# Side-chain swaps in a minibinder against a DUF7673 protein

The starting design is a helical minibinder of 63 residues that rests its second and third helices against a DUF7673 domain-containing protein from Pseudomonadota.

Target sequence: MEKITVGERAALERLIGHAQRETGQARRVADFLLAWWNPSNCGGFDITTAWGLDEEIAADVVTVFGLAVRCNSYPDTLGYKNQFEHIVRAWRPELVS

Starting design: PSIEERAEERVAEYFEERKAEEPGVPDDDLSDYVVDKVLEEFGKYFQRSDIMIAFLRVISRRQ

This is the structural model for those sequences.
């Protein structure tokens, strides 16, 4: 796998930050990230939900989707464990309680 | 018990063993050790986030 680029990591970090907020866009971003993190338990991502994202956020989703496809691995290898724990507790609380 | 139930039981066992050895470490900070140990046994059945979910359930149920 090719190394994560500075731009890809920045896009991922922006999405992780958004997903930790309590907005409607935060939910949409969390759905995307959790579909990569654990699709079997957290569900898939409805691509039309991206229509509800600001253009800048949607562009980051496209960037990170490309990263996920290219790296062919779960995001656990990229070092955001605590943030994904927070995201799953926030947006799938019944799964972890 | 199902394979999922067995994995979660092992999570709880490793957690309690490690917590007894390191009682001052916050529960969340034991996740890397516990999850990695369970993945050594169960990794052909589960990805890391499956075991992390089980870990989060285990520590939630302690309080």
């Amino acid at each position: 796998m090719e190394k994560i680029t500075v731009g890809e990591r920045a896009a991922l970090e922006r999405l992780i930050g958004h997903a930790q907020r309590e907005t409607g866009q935060a939910r949409r971003v969390a759905d995307f990230l959790l579909a990569w993190w654990n699709p079997s338990n957290c569900g898939g991502f409805d691509i039309t939900t991206a229509w509800g994202l600001d253009e800048e956020i949607a562009a980051d989703v496209v960037t990170v989707f490309g990263l996920a496809v290219r790296c062919n691995s779960y995001p656990d290898t990229l070092g955001y464990k605590n943030q994904f724990e927070h995201i799953v507790r926030a947006w799938r609380p019944e799964l972890v309680s | 018990p199902s394979i999922e139930e067995r994995a979660e039981e092992r999570v709880a066992e490793y957690f309690e063993e490690r917590k007894a050895e390191e009682p001052g470490v916050p529960d969340d900070d034991l996740s890397d050790y516990v999850v990695d140990k369970v993945l050594e046994e169960f990794g052909k059945y589960f990805q890391r986030s499956d075991i992390m979910i089980a870990f989060l359930r285990v520590i939630s149920r302690r309080q």

On the binder's helix 2, Asp28 forms a salt bridge with target Arg89, while Ser31 and Asp32 engage target Lys81. On helix 3, Ser49, Met52 and Ile53 gather around target Trp37, and Leu56 and Arg57 meet target Val96. All structures and binding changes here are computed from modelled interfaces, not measured. Each step alters the current lead, the best design so far, and every swap is in the binder.

1. Is predicted binding diminished in the p.Ile3Val + p.Arg48Ser variant? No; it is enhanced, and both swaps are kept. On helix 3, Arg48 lies against target Asp76, which the smaller serine only grazes. Position 3, on helix 1, has no lasting target contact either way. These contacts do not explain the gain.

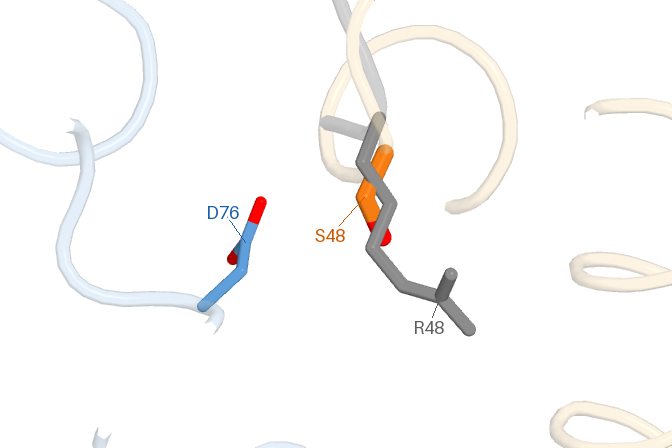
The p.Arg48Ser swap beside target Asp76, with the old side chain gray, the new one orange and the target blue. Each close-up shows one of several predicted models, with close polar atoms joined by dashes; only those that persist from model to model count as bonds in the text.

2. Is p.Asp28Pro + p.Met52Tyr predicted to improve on the current lead? No, it is a large setback. Tyr52 keeps methionine's contacts with target Trp37, Lys81 and Glu85 and adds a hydrogen bond to that glutamate, but binder Ser31 loses its own bond there. Proline gives up the salt bridge to target Arg89. Lost charge pairing and added bulk may both matter.

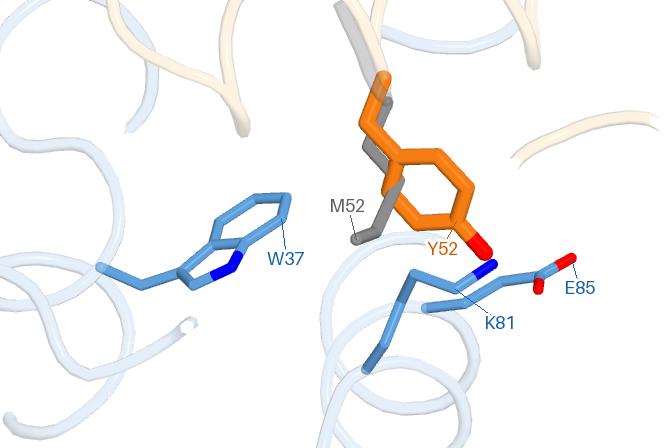
The p.Met52Tyr swap with target Trp37, Lys81 and Glu85.

3. What does p.Gln47Asn + p.Ser60Thr do to the modelled strength of the complex? It weakens it. In the loop before helix 3, Asn47 rests on target Tyr74 as glutamine does. Thr60 turns a glancing contact into a hydrogen bond with the backbone of target Val96, so the contacts offer no clear reason for the decline.

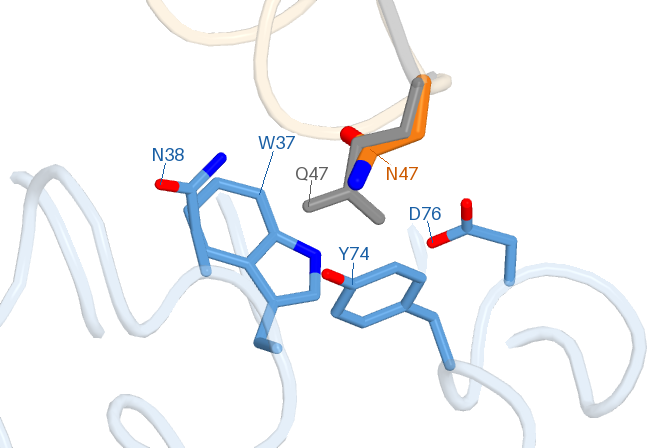
The p.Gln47Asn swap with target Trp37, Asn38, Tyr74 and Asp76.

4. Is computed binding diminished with p.Asp28Glu + p.Ser31Ala + p.Ser60Arg? Yes, greatly. Glu28 keeps the negative charge but loses the bridge to target Arg89, and Ala31 lacks the hydroxyl that bonds to target Glu85. Arg60 settles against target Ser97, and the Ser49 backbone gains a bond to target Asp76, apparently too little to offset the losses on helix 2.

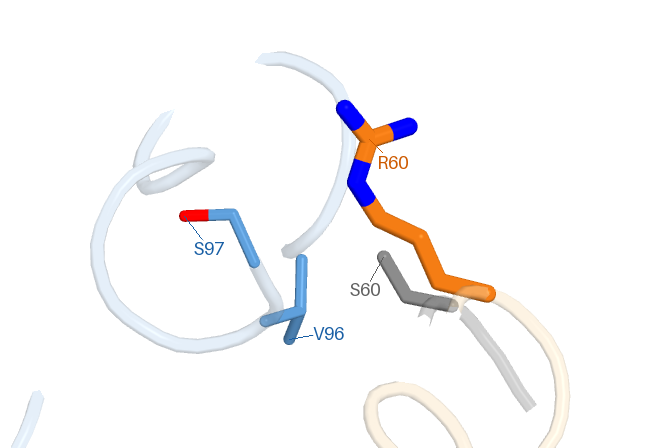
The p.Ser60Arg swap with target Val96 and Ser97.

5. Is p.Met52Tyr + p.Arg61Thr expected to be an improvement? No, it falls behind. Tyr52 trades target Lys81 for Val88, and Thr61 drops arginine's hydrogen bond to the backbone of target Ser97. Binder Ser31 and Asp50 also lose hydrogen bonds, and Asp32 comes close to target Glu85, where the two negative charges probably repel.

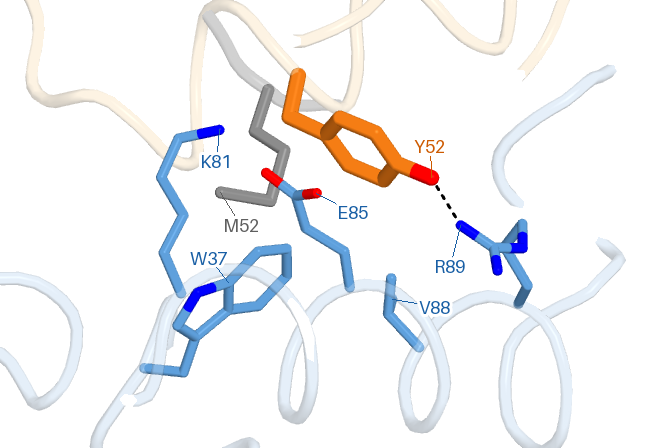
The p.Met52Tyr swap with target Trp37, Lys81, Glu85 and Val88.

6. How does p.Ser48Asn + p.Ile53Leu + p.Arg57Ala affect the complex's predicted strength? It weakens it severely, and the binder can no longer be placed reliably. In the current lead, Ile53 nestles against target Trp37, Asn41 and Leu95, while Arg57 bonds to the backbone of that leucine. Different branching at 53 or lost reach at 57 could undo this fit, though Asn48 may contribute.

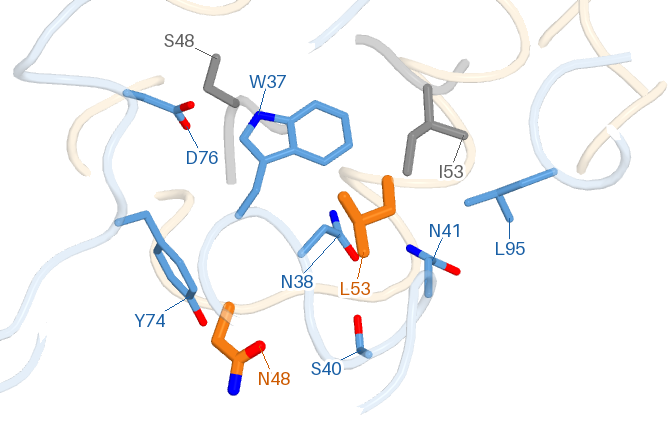
The p.Ile53Leu and p.Ser48Asn swaps, overlaid on the earlier pose, with target Trp37, Asn41, Asp76 and Leu95.

7. Does p.Asp28His + p.Leu56Tyr diminish predicted binding? Yes, sharply. His28 exchanges the bridge to target Arg89 for a hydrogen bond to target Glu85. On helix 3, Tyr56 adds contacts with target Trp37, Lys81 and Arg89, but binder Met52 comes away from target Trp37 and Glu85, and Ser31 loses its bond. The larger ring may gain its contacts at a neighbour's expense.

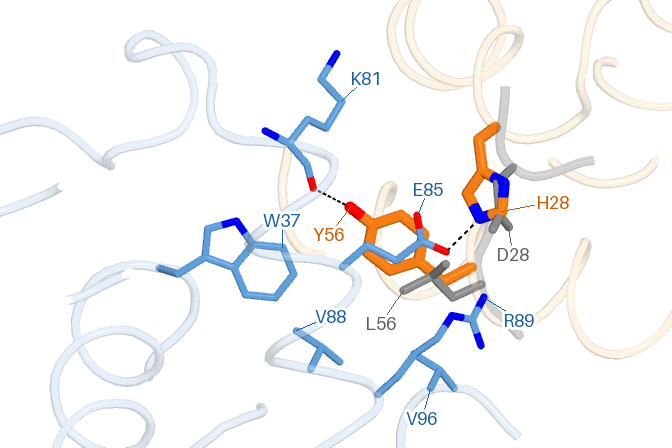
The p.Leu56Tyr and p.Asp28His swaps with target Trp37, Lys81, Glu85 and Arg89.

8. Is p.Ile53Leu + p.Arg57Met predicted to surpass the current lead? No, it falls far short, with no dependable bound arrangement. Methionine offers length but lacks arginine's hydrogen-bond donors for the backbone of target Leu95. Ser48 is intact this time, so changes at 53 and 57 suffice for the damage, although their shares cannot be separated.

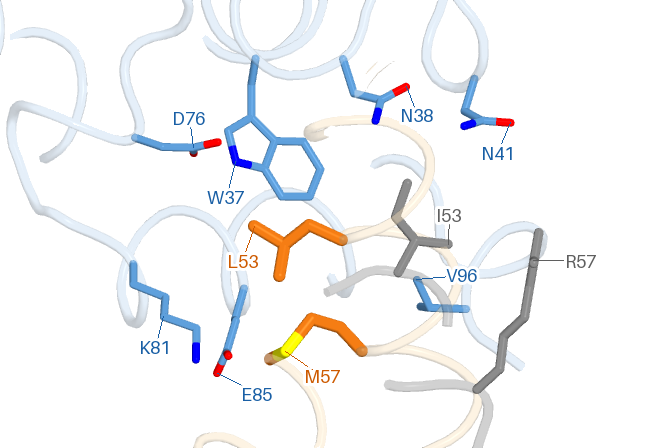
The p.Ile53Leu and p.Arg57Met swaps, overlaid on the earlier pose, with target Trp37, Asn41 and Val96.

9. What does p.Asp32Gly + p.Ser60Ile do to computed binding strength? It weakens it greatly, leaving the binder's placement uncertain. Glycine removes the carboxylate that pairs with target Lys81 and may loosen helix 2. Isoleucine adds bulk where serine only brushes target Val96 and Ser97.

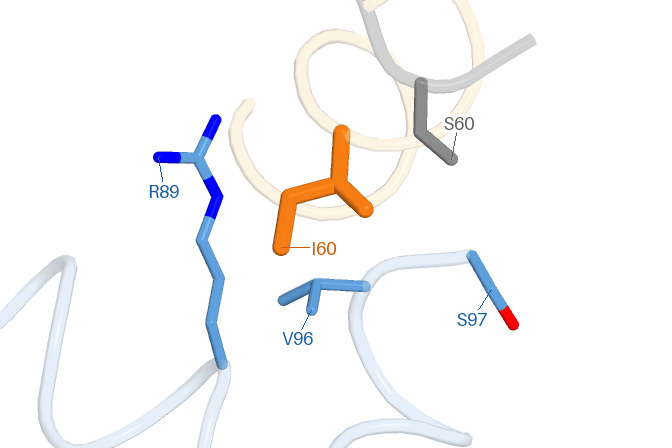
The p.Ser60Ile swap, overlaid on the earlier pose, with target Arg89, Val96 and Ser97.

10. Is expected binding diminished in the p.Asp28Tyr + p.Arg57Leu variant? Yes, heavily, and no trustworthy binding geometry emerges. Tyrosine cannot supply the salt bridge to target Arg89, nor leucine a side-chain hydrogen bond to target Leu95. Both contacting helices plausibly lose a polar anchor at once.

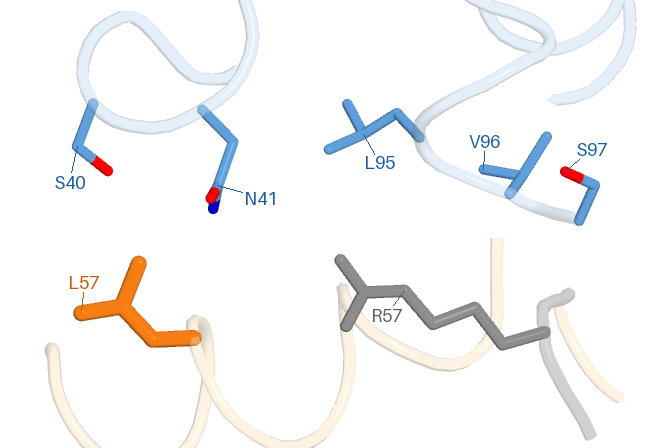
The p.Arg57Leu swap, overlaid on the earlier pose, with target Asn41, Leu95 and Val96.

11. Is p.Pro1Met + p.Met52Ala predicted to be an improvement? Yes, and it becomes the current lead. Ala52 lets go of target Lys81 but still fits against target Trp37 and Glu85, while binder Asp36 gains a salt bridge to that lysine. A small side chain may let the helices seat better. Position 1 makes no steady contact, but its swap is not tested separately.

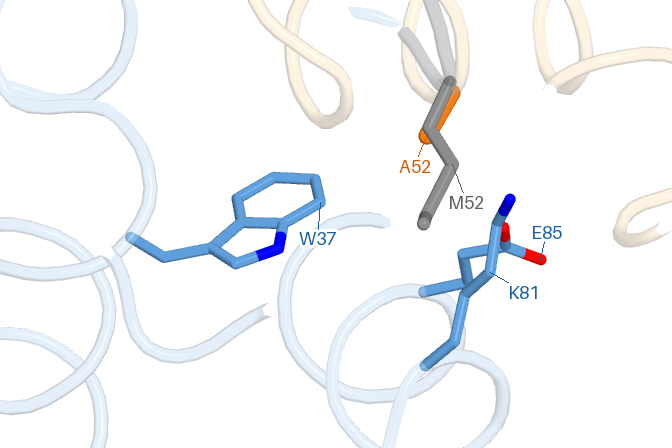
The p.Met52Ala swap with target Trp37, Lys81 and Glu85.

12. What does p.Ala52Gln + p.Ser60Lys do to the modelled complex? It weakens it. Gln52 adds hydrogen bonds to target Glu85 and the backbone of target Lys81, while Lys60 merely skims target Val96. The extra bonds may not repay the cost of taking a larger, polar side chain out of water.

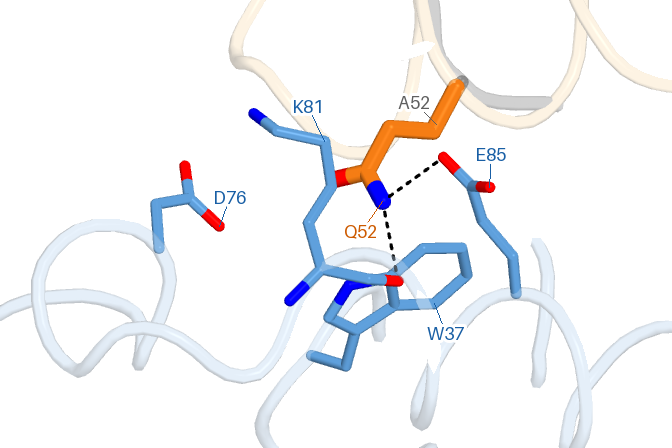
The p.Ala52Gln swap with target Trp37, Asp76, Lys81 and Glu85.

13. Is predicted binding diminished by p.Asp32Ser + p.Ser49Asn? Yes, by a wide margin. Asn49 keeps the bond to the backbone of target Trp37 but loses serine's bond to target Asn38, suggesting a site sized for a hydroxyl. Position 32 touches the target only lightly before and after. Elsewhere, Asp36 loses its bridge and Ser48 slips from target Asp76.

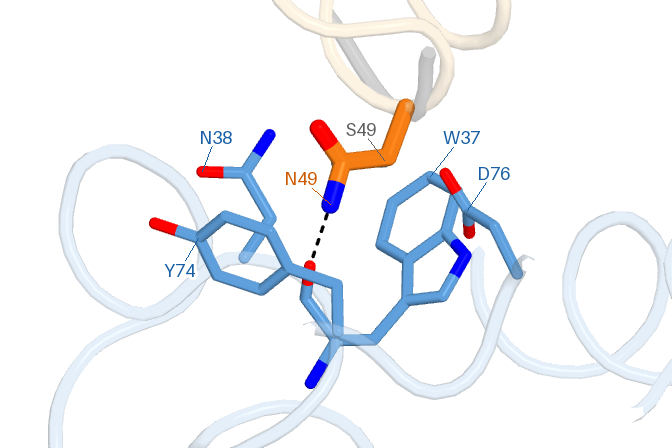
The p.Ser49Asn swap with target Trp37, Asn38, Tyr74 and Asp76.

14. Is p.Glu9Arg + p.Ile59Val expected to improve on the current lead? No, the two are roughly equal, and neither swap is kept. The charge reversal on helix 1 involves no lasting target contact, and either side chain at 59 only grazes target Arg89. Both positions seem peripheral.

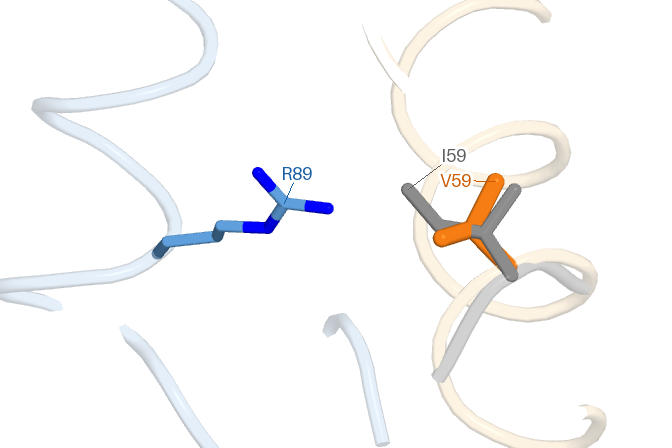
The p.Ile59Val swap with target Arg89.

15. How does p.Ile53Phe + p.Ser60Val change the complex's computed strength? It weakens it considerably. Phe53 spreads beyond target Trp37 and Asn41 to reach Asn38, Cys42, Val88, Leu95 and Val96, while Val60 stays at the margin. Binder Asp50 and Arg57 lose their hydrogen bonds to target Asn41 and Leu95, respectively, perhaps because the ring wedges them away.

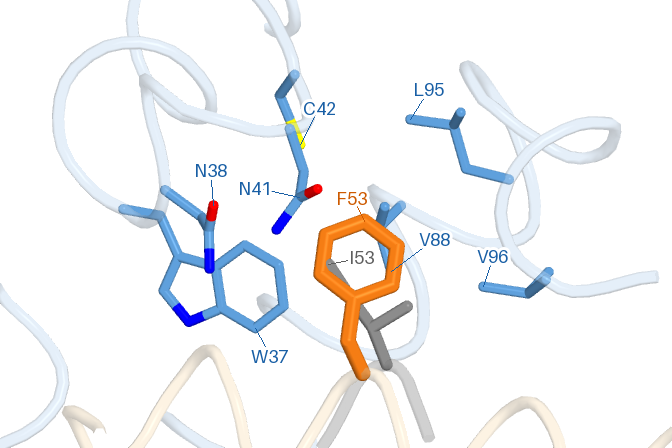
The p.Ile53Phe swap with target Trp37, Asn41, Cys42, Val88 and Leu95.

16. Is modelled binding diminished with p.Glu16Asp + p.Pro26Ser + p.Lys44Ala? No; it is enhanced, and all three swaps are kept. They lie in helix 1, a loop and helix 2, without steady target contact before or after. Asp28 leaves target Arg89 to rest on target Asn82 and bond to target His86, and Ser31 gains a bond to target Lys81. The Asp36 bridge and the bond from Asp50 to target Asn41 disappear. The benefit may come indirectly, from a reseating of helix 2.

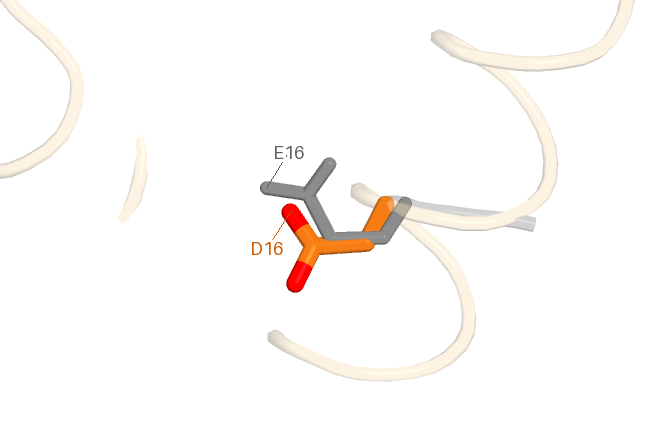
The p.Glu16Asp swap, with no target residue near enough to draw.

17. Is p.Asp28Tyr + p.Arg57Val predicted to be an advance? No, it is a long way backward. Tyr28 still touches target Asn82 and Val57 still touches target Val96, but the hydrogen bonds to target His86 and Leu95 are gone. Binder Ser31, Asp32 and Ser48 lose bonds too, although the Asp36 bridge returns. Surface contact alone appears insufficient here.

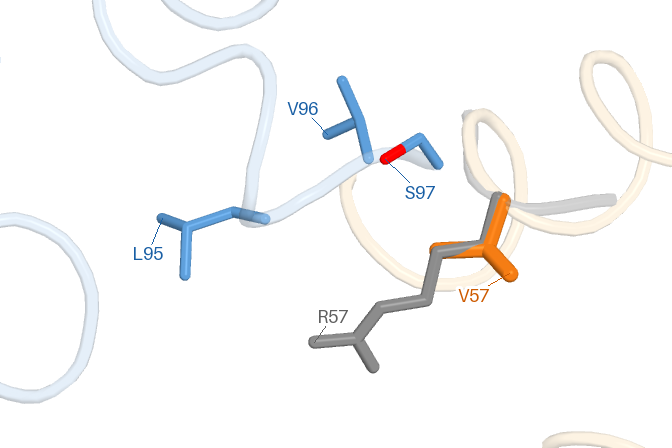
The p.Arg57Val swap with target Leu95, Val96 and Ser97.

18. What does p.Ser31Gln + p.Ala52Lys do to predicted binding strength? It weakens it greatly. Lys52 gains a salt bridge to target Asp76 but leaves target Glu85, and Gln31 forfeits serine's bonds to target Lys81 and Glu85. Binder Asp28 and Asp32 also lose hydrogen bonds, suggesting that the longer side chains push helix 2 out of place.

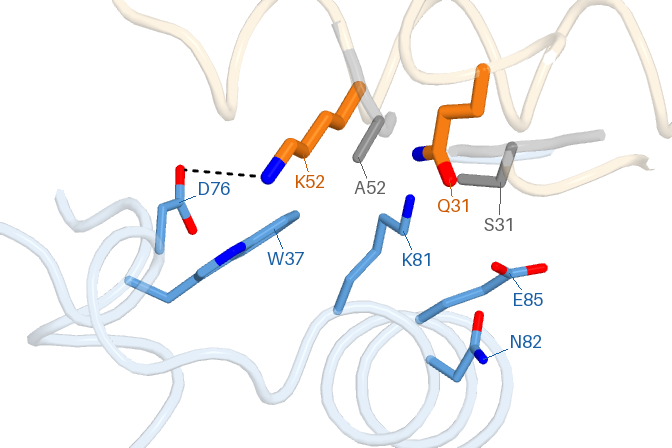
The p.Ala52Lys and p.Ser31Gln swaps with target Trp37, Asp76, Lys81 and Glu85.

The best design overall comes from step 16 and is predicted to bind far better than the start, with a confidently modelled interface. It carries p.Pro1Met + p.Ile3Val + p.Glu16Asp + p.Pro26Ser + p.Lys44Ala + p.Arg48Ser + p.Met52Ala.

Final design: MSVEERAEERVAEYFDERKAEEPGVSDDDLSDYVVDKVLEEFGAYFQSSDIAIAFLRVISRRQ

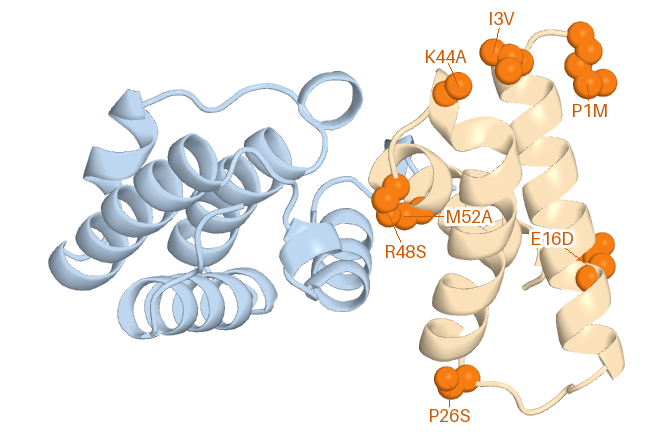
The whole final complex, with the target pale blue, the binder pale orange and side chains that differ from the start as orange spheres.

Because the swaps come in groups, the preferences of single positions are inferences. On helix 3, the predictions favor a compact face against target Trp37: serine at 49, alanine at 52 and isoleucine at 53, with Leu56 alongside on target Glu85 and Val96. Hydrogen bonds surround it, from Ser48 to target Asp76, from Ser49 and Asp50 to target Asn38, and from Arg57 and Arg61 to the target backbone at Leu95 and Ser97.

On helix 2, the predictions favor short polar side chains, with Asp28, Ser31 and Asp32 facing target Lys81, Asn82, Glu85 and His86. They disfavor replacing those residues or Arg57, adding aromatic bulk at 52, 53 or 56, placing long polar side chains at 52, and enlarging Ser49 or Ser60, even where the change brings new contacts.